Engineer: The site is mostly loops, where small hydrophobic side chains lie among acidic ones and exposed backbone, so a binder has to satisfy both greasy and polar groups. The target is a DUF427 domain-containing protein from Nonomuraea terrae, and the binder is a nanobody, numbered sequentially along its chain.

Target: MKAVAGETVVAEAANEAVVMMEGNVYFPPDSVVAGVLRDSATPYTCPWKGRAQYHDVLVGETVLNDGAWSYPDVNKSAAARVGRDFSGYVAFDGRQVRIEV

Starting nanobody: QVQLQESGGGLVQAGGSLRLSCAASGRTLSDSNVAWFRQTPGKEREFVAAIMGSDDTTLYADSVKGRLTISRGNAKNTVSLQMNVLKPDDTAVYYCAAKDTSSKGFTTYWGQGTQVTVSS

Computed backbone of the complex, before any changes:
């Protein structure tokens, strides 16, 4: 699977390495290209996954505001529910970033 | 504390080759995600190539596929960009970027850049 912003691949992982939740593909943090994410101050806490960290996606001089998010410290109950700890995995906003299989 | 240094830029004739290198001060780049970007004056910084720390998977922009090769050095303490069949359109400042491997967040370290100039 690839995450593509414009013409730029920003993440790539094997299909078995990603986690699928609530219609979003979560990429392992080590599958994200260096230099394409910047932390955002946008606050959000998911009731079951925990505190989210939003990221801007940087493509050249273009900034996709809140184009991605992750959960730095996934709640233990959420990890148990999913069957794996997805802390730090990155999902992309499908309106701004396209997923290619 | 991590500082990146690019080297290997210069002037070359079209069709020629250059090898750029990226090294980190005070640590190796083994297991780091590393990417090369380039920028011409008045234009956006453009992705060129990446090498992933987990398995050395390589990614290339379409404009450079088949001509540029990203790789790690034998000791995995440097990342190189071999540039072949260079064209005037490849003229730019080339920057390396590395992701901090110490876990959370996406802190990126950038080098100062090295100039590549391709004459016709």
């Amino acid at each position: 699977m690839k995450a593509v912003a414009g013409e730029t691949v920003v993440a790539e992982a094997a299909n078995e390495a990603v986690v699928m939740m609530e219609g979003n593909v979560y990429f392992p943090p080590d599958s994200v290209v260096a230099g394409v994410l910047r932390d955002s101050a946008t606050p959000y806490t998911c009731p079951w996954k925990g505190r989210a960290q939003y990221h801007d996606v940087l493509v050249g001089e273009t900034v996709l505001n809140d184009g991605a998010w992750s959960y730095p410290d996934v709640n233990k109950s959420a990890a148990a529910r999913v069957g794996r700890d997805f802390s730090g995995y990155v999902a992309f906003d499908g309106r701004q970033v396209r997923i290619e299989v | 504390q991590v500082q990146l240094q690019e080297s290997g830029g210069g002037l070359v004739q079209a069709g020629g080759s250059l090898r750029l290198s990226c090294a980190a001060s005070g640590r190796t780049l083994s297991d780091s995600n590393v990417a090369w970007f380039r920028q011409t004056p008045g234009k956006e910084r453009e992705f060129v190539a990446a090498i992933m720390g987990s398995d050395d998977t390589t990614l290339y922009a379409d404009s450079v596929k088949g001509r540029l090769t990203i790789s790690r050095g034998n000791a995995k303490n440097t990342v190189s960009l071999q540039m072949n069949v260079l064209k005037p359109d490849d003229t730019a400042v080339y920057y390396c970027a590395a992701k901090d491997t110490s876990s959370k967040g996406f802190t990126t370290y950038w080098g100062q850049g090295t100039q590549v100039t391709v004459s016709s």

Analyst: Every structure and binding outcome here is predicted, and none is measured.

Engineer: What comes of changing serine 54 to alanine and leucine 59 to isoleucine in CDR2, with alanine 97 to phenylalanine and lysine 99 to arginine in CDR3?

Analyst: Predicted binding is far weaker. In the parent sequence, Leu59 rests on the target's Val9, while the other three only graze the loop from Pro29 to Ala34. No reliable complex emerges, and no single substitution can be blamed.

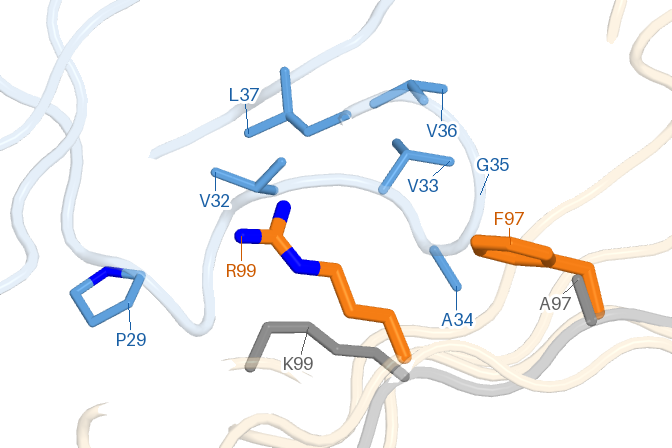
Lysine 99 to arginine and alanine 97 to phenylalanine, overlaid on the earlier pose near target Pro29 and Val32 through Leu37, with old side chains gray, new ones orange and target residues blue. In every panel, a dashed line is a polar contact in that particular model; the text counts only contacts that most of the models share.

Engineer: And serine 54 to arginine?

Analyst: That design is predicted to bind better and becomes the parent sequence. Serine hardly reaches the target's Asp30, whereas the long, positive arginine forms a salt bridge with it, the likely source of the gain. The binder's Ala50 also settles against target Val33.

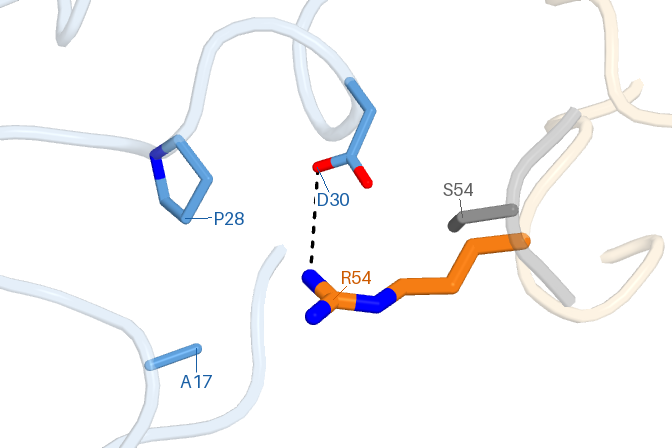
Serine 54 to arginine, with target Ala17, Pro28 and Asp30.

Engineer: What about alanine 50 to tyrosine, in CDR2?

Analyst: The predicted effect is strongly negative, with no dependable pose. Alanine's methyl already meets the target's Val33, so there is probably no room for a ring.

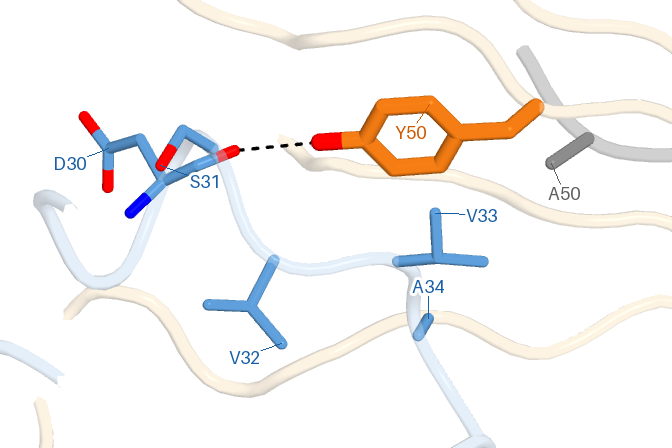
Alanine 50 to tyrosine, with target Asp30 through Ala34.

Engineer: How does arginine 54 to isoleucine fare?

Analyst: It ranks far lower, and its placement is uncertain. A branched hydrocarbon cannot replace the salt bridge to target Asp30, and may be an awkward neighbour for that carboxylate.

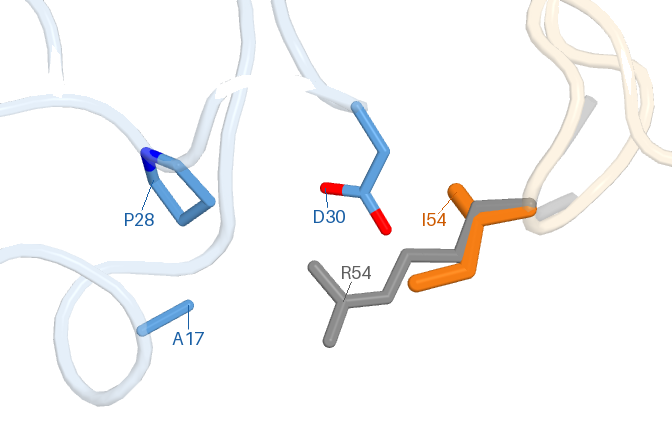
Arginine 54 to isoleucine, overlaid on the earlier pose beside target Ala17, Pro28 and Asp30.

Engineer: Suppose alanine 35 to lysine, in CDR1, accompanies alanine 50 to tyrosine.

Analyst: The pair is predicted to be very damaging, leaving no credible complex. These alanines touch the target's Ala34 and Val33, respectively. The tyrosine does similar harm alone, so this says little about lysine.

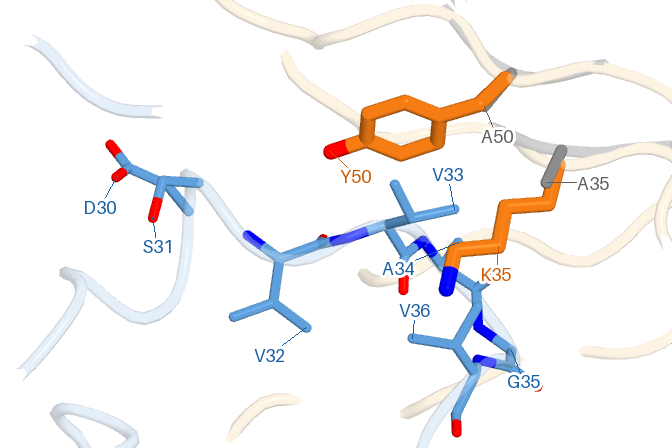
Alanine 35 to lysine and alanine 50 to tyrosine, overlaid on the earlier pose along target Asp30 through Val36.

Engineer: What about methionine 52 to leucine in CDR2, with phenylalanine 106 to leucine in CDR3?

Analyst: Predicted binding is stronger, and both enter the parent sequence. Leu52 keeps methionine's contacts with target Ser31 and Val33 but releases Val32. Leu106 leaves the ring's patch around target Pro29, Leu37 and Val90 for Pro72 and Gly88. The binder's Asn33 shifts a hydrogen bond from the backbone of target Asp30 to that of Pro29, and its Gly53 gains a backbone hydrogen bond with Asp30. The loop may sit more snugly, though neither leucine can be credited alone.

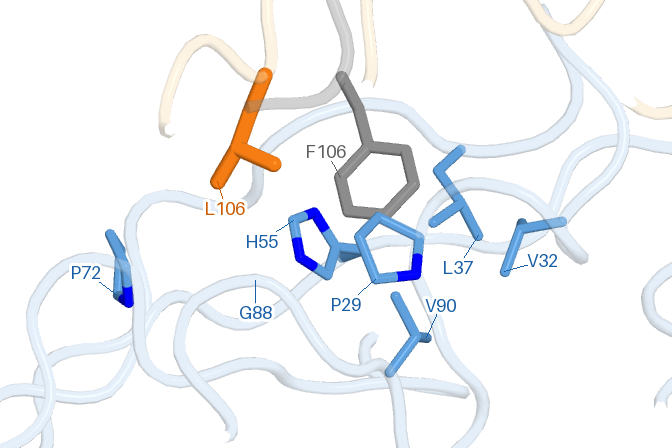
Phenylalanine 106 to leucine, with target Pro29, Val32, Leu37, His55, Pro72, Gly88 and Val90.

Engineer: And lysine 104 to serine, in CDR3?

Analyst: It is predicted to bind worse. Lysine's salt bridge to target Asp73 disappears, and serine only brushes Pro72 and Ser87. The binder's Thr101 also loses touch with target Pro29, so either loss could contribute.

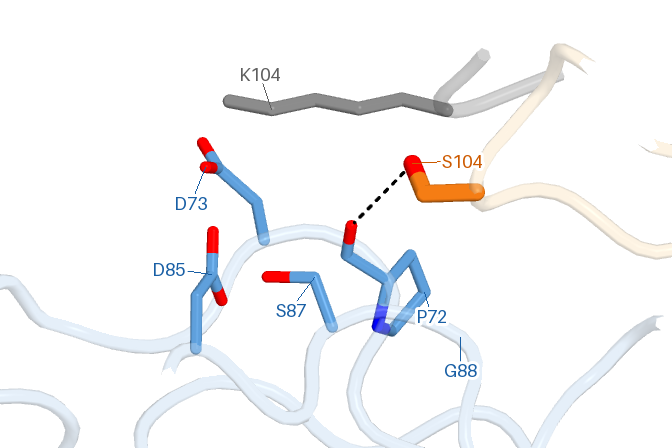
Lysine 104 to serine, with target Pro72, Asp73 and Ser87.

Engineer: What happens with valine 34 to tryptophan in CDR1 and threonine 101 to histidine in CDR3?

Analyst: This design ranks lower. Tryptophan, like valine, scarcely meets the target's Ala34. Histidine keeps threonine's contact with target Asp30 but loses Pro29, while the binder's Arg54 picks up Ala17. Either substitution could be responsible.

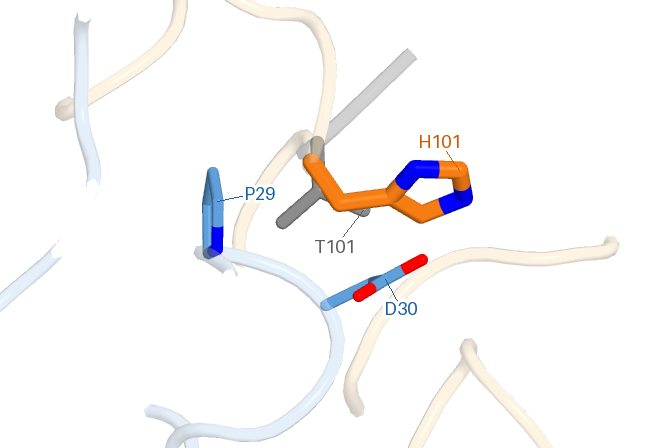
Threonine 101 to histidine, with target Pro29 and Asp30.

Engineer: What does glycine 53 to glutamate do in CDR2?

Analyst: Predicted binding is much weaker. Glycine's backbone hydrogen bond with target Asp30 gives way to a carboxylate near that aspartate, and the two probably repel. The binder's Asn33 also rearranges, losing its bond to the backbone of target Pro29.

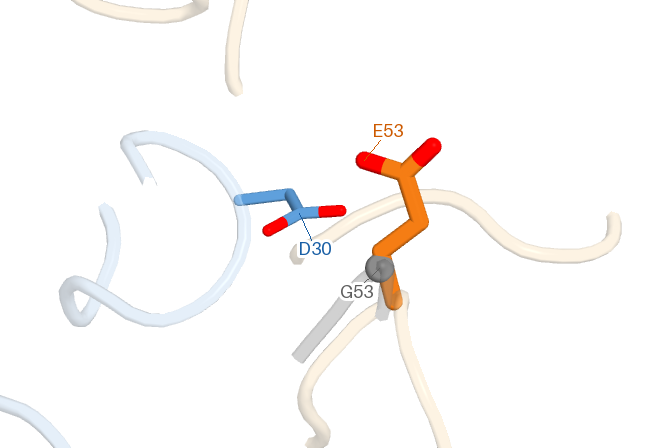
Glycine 53 to glutamate, with target Asp30.

Engineer: And leucine 52 to arginine with threonine 101 to valine?

Analyst: Together they rank far lower, without a trustworthy pose. Arginine puts charge where leucine covers target Ser31 and Val33, and valine removes a hydroxyl from a residue touching Pro29 and Asp30. Their effects cannot be separated.

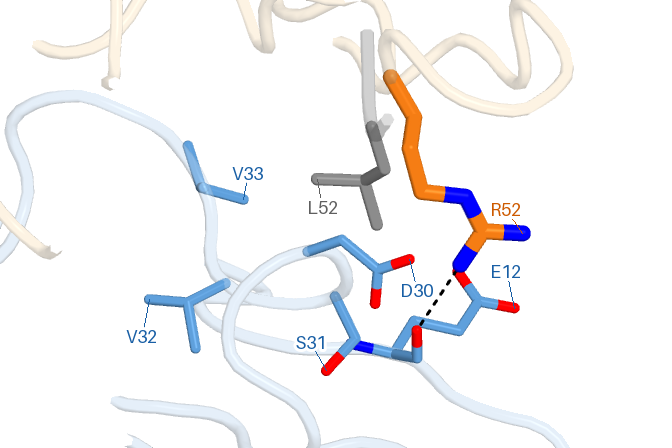
Leucine 52 to arginine, with target Glu12 and Asp30 through Val33.

Engineer: How about alanine 97 to tryptophan?

Analyst: It is predicted to bind far worse, with no convincing placement. Alanine lies at the edge of contact with target Ala34 and Gly35, and the gap is probably too narrow for an indole.

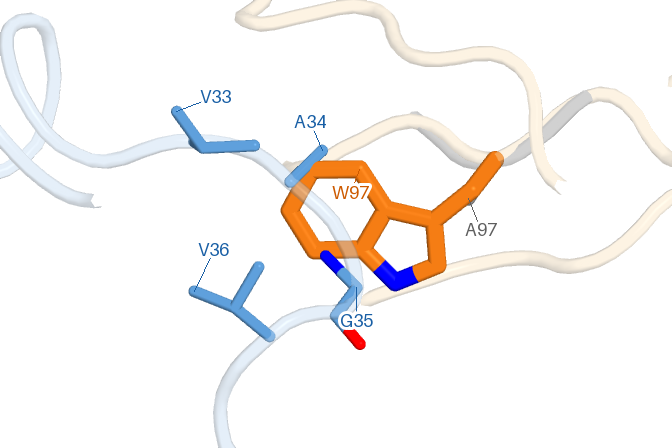
Alanine 97 to tryptophan, overlaid on the earlier pose beside target Val33 through Val36.

Engineer: What follows from arginine 54 to phenylalanine with threonine 101 to serine?

Analyst: The predicted effect is sharply negative, and the pose is unresolved. Both original residues touch target Asp30, and phenylalanine cannot supply the salt bridge. That fits the isoleucine result, though the serine may contribute.

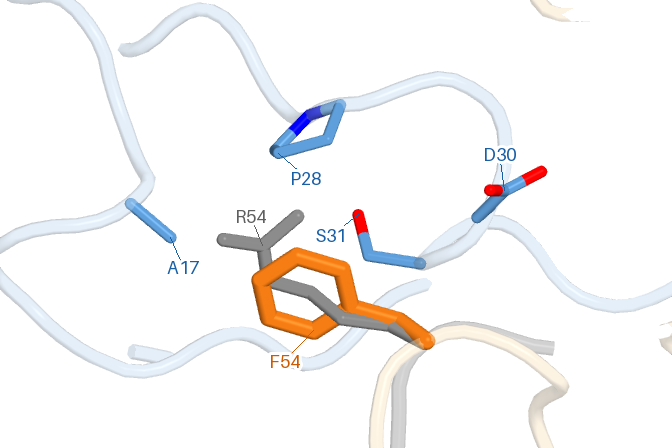
Arginine 54 to phenylalanine, with target Ala17, Pro28, Asp30 and Ser31.

Engineer: And lysine 99 to alanine?

Analyst: This is predicted to be advantageous and is carried forward. Lysine only skims the target's Ala34 and Leu37, whereas alanine sits against Ala34. The binder's Ala97 now meets Ala34 too, and its Leu52 reaches target Glu12. Removing a long, charged chain from nonpolar surroundings plausibly lets the surfaces close.

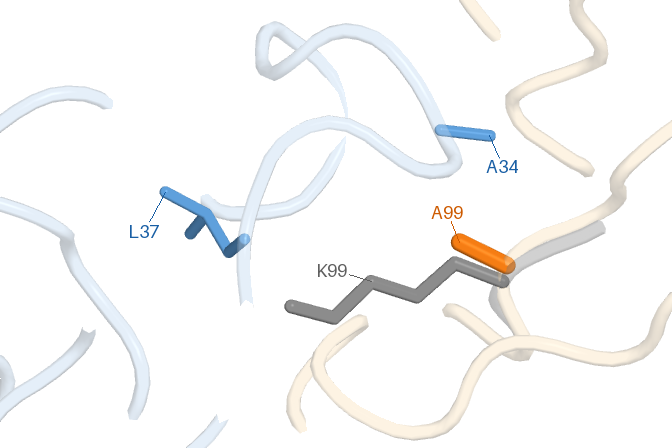
Lysine 99 to alanine, with target Ala34 and Leu37.

Engineer: What about leucine 52 to phenylalanine with lysine 104 to tryptophan?

Analyst: The design ranks much lower. Phe52 trades target Glu12 for Val32, and Trp104 only grazes Pro72, where lysine lightly touches Asp73 as well. The binder's Gly53 and Asn33 lose their hydrogen bonds to the backbone of target Asp30 and Pro29, respectively, with Asn33 switching to Asp30. Added bulk may displace the loop, but neither ring is tested alone.

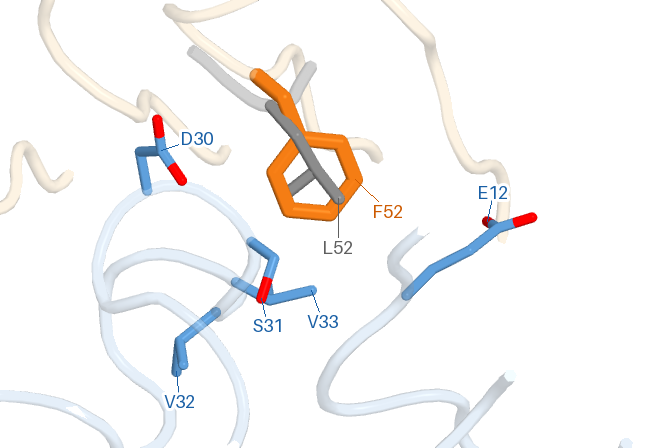
Leucine 52 to phenylalanine, with target Glu12 and Asp30 through Val33.

Engineer: How does asparagine 33 to valine, in CDR1, come out?

Analyst: Predicted binding is far weaker. Asparagine hydrogen-bonds to the backbone of target Pro29 and Val32. Valine touches Asp30, Val33 and Ala34 but has no polar side-chain group, so those backbone partners probably go unsatisfied.

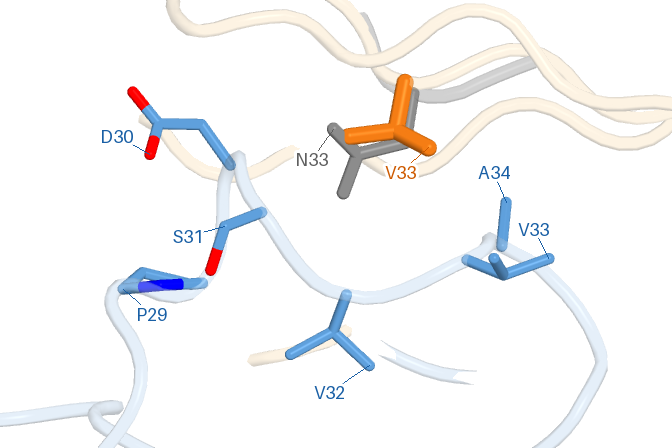
Asparagine 33 to valine, with target Pro29 through Ala34.

Engineer: And glycine 53 to leucine?

Analyst: It is predicted to bind much worse. The backbone bond to target Asp30 is gone, and the nanobody adopts another pose, with leucine against target Gly94 and Arg95. The original arrangement seemingly cannot hold so large a side chain.

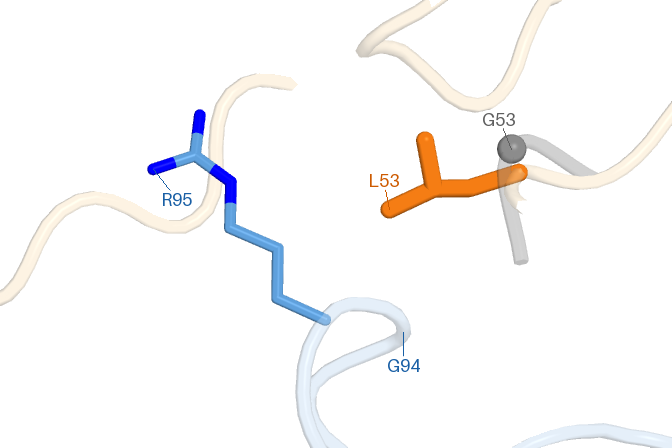
Glycine 53 to leucine, with the old binder overlaid on the new pose near target Gly94 and Arg95.

Engineer: What about alanine 35 to threonine, glycine 53 to alanine, lysine 104 to serine and, in CDR3, threonine 108 to serine?

Analyst: The set ranks higher and becomes the parent sequence. Thr35 keeps alanine's contact with target Ala34, adds Val33 and hydrogen-bonds to the Ala34 backbone. Ser108 bonds to the backbone of target Gly35, which threonine hardly touches. Ala53 preserves the backbone bond with target Asp30, and the binder's Ser103 gains target Ser87. Ser104 ranks lower alone in the earlier design, but here the lysine it replaces has no salt bridge left to lose. The new hydrogen bonds may explain the gain, though no substitution is isolated.

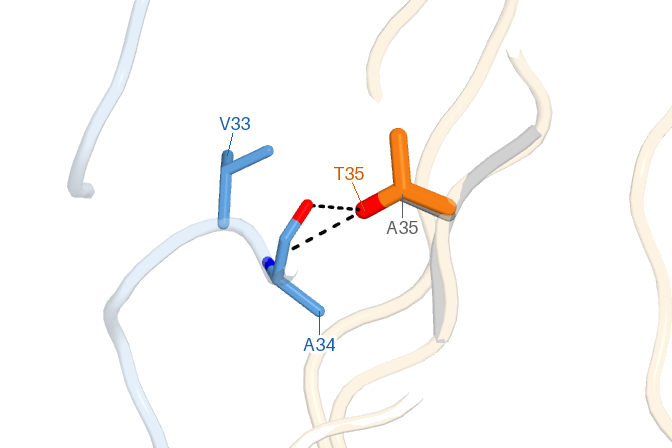
Alanine 35 to threonine, with target Val33 and Ala34.

Engineer: And leucine 106 to valine?

Analyst: It is predicted to be tolerated, ranking about level, so leucine stays. In this parent sequence leucine lies against target Pro29, Val32 and Val90, while valine meets Leu37 instead. One hydrophobic contact apparently serves about as well as another here.

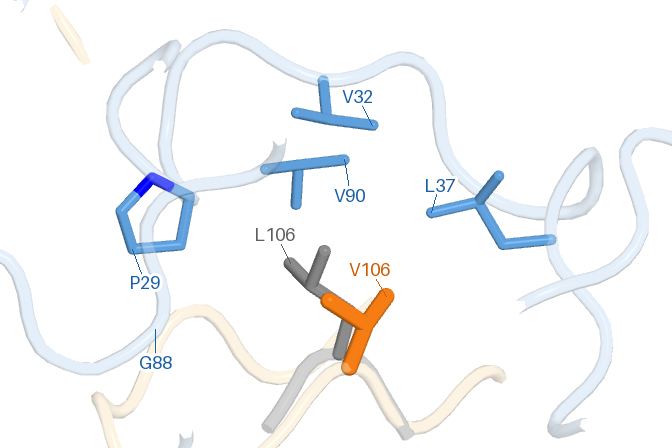
Leucine 106 to valine, with target Pro29, Val32, Leu37, Gly88 and Val90.

Engineer: What does asparagine 33 to arginine give?

Analyst: The predicted effect is strongly negative. Arginine keeps the bonds to the backbone of target Pro29 and Val32 and the contact with Asp30, so its own contacts do not explain the drop. However, the binder's Thr35 loses packing with target Ala34, Phe47 loses Val33, and Ala53 loses its bond to Asp30. The longer chain may pry its neighbours away.

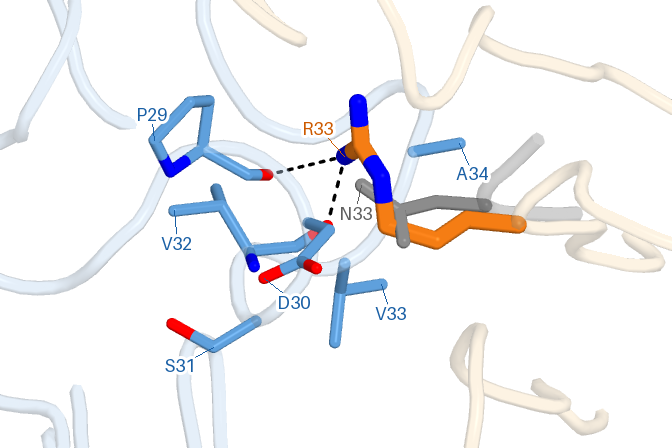
Asparagine 33 to arginine, with target Pro29 through Ala34.

Engineer: Which design is best overall?

Analyst: The one carrying Thr35, Leu52, Ala53, Arg54, Ala99, Ser104, Leu106 and Ser108. It is predicted to bind far better than the start, with a confidently modelled interface.

Final nanobody: QVQLQESGGGLVQAGGSLRLSCAASGRTLSDSNVTWFRQTPGKEREFVAAILARDDTTLYADSVKGRLTISRGNAKNTVSLQMNVLKPDDTAVYYCAAADTSSSGLTSYWGQGTQVTVSS

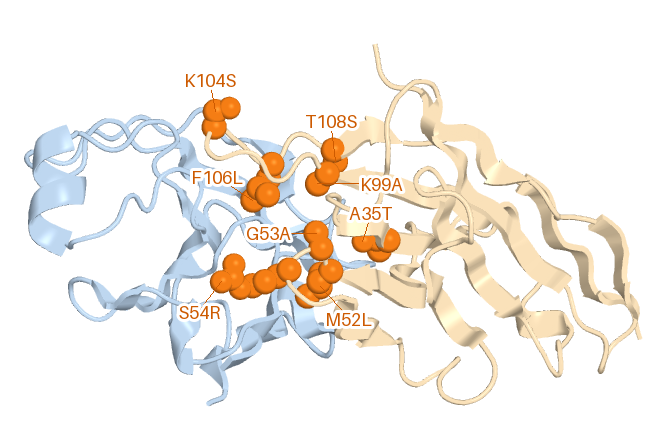
The final complex, with the target pale blue, the binder pale orange and side chains that differ from the start as orange spheres.

Engineer: So what does this target want from a binder?

Analyst: The predictions favor a close fit around the target's loop from Pro29 to Gly35. On the binder, they favor arginine at 54 to pair with target Asp30, and a compact polar asparagine at 33 to bond with the loop's backbone. Small hydroxyl residues at 35 and 108 add backbone bonds, though they are supported only as part of a set. Positions 50, 53, 97 and 99 do best small. Leucine at 52 and leucine or valine at 106 suit the hydrophobic contacts, with framework Phe37, Phe47 and Trp110 packing alongside. The predictions disfavor large rings at 50 or 97, acid or bulk at 53, a hydrophobic replacement for Arg54, and either a nonpolar or a long side chain at 33.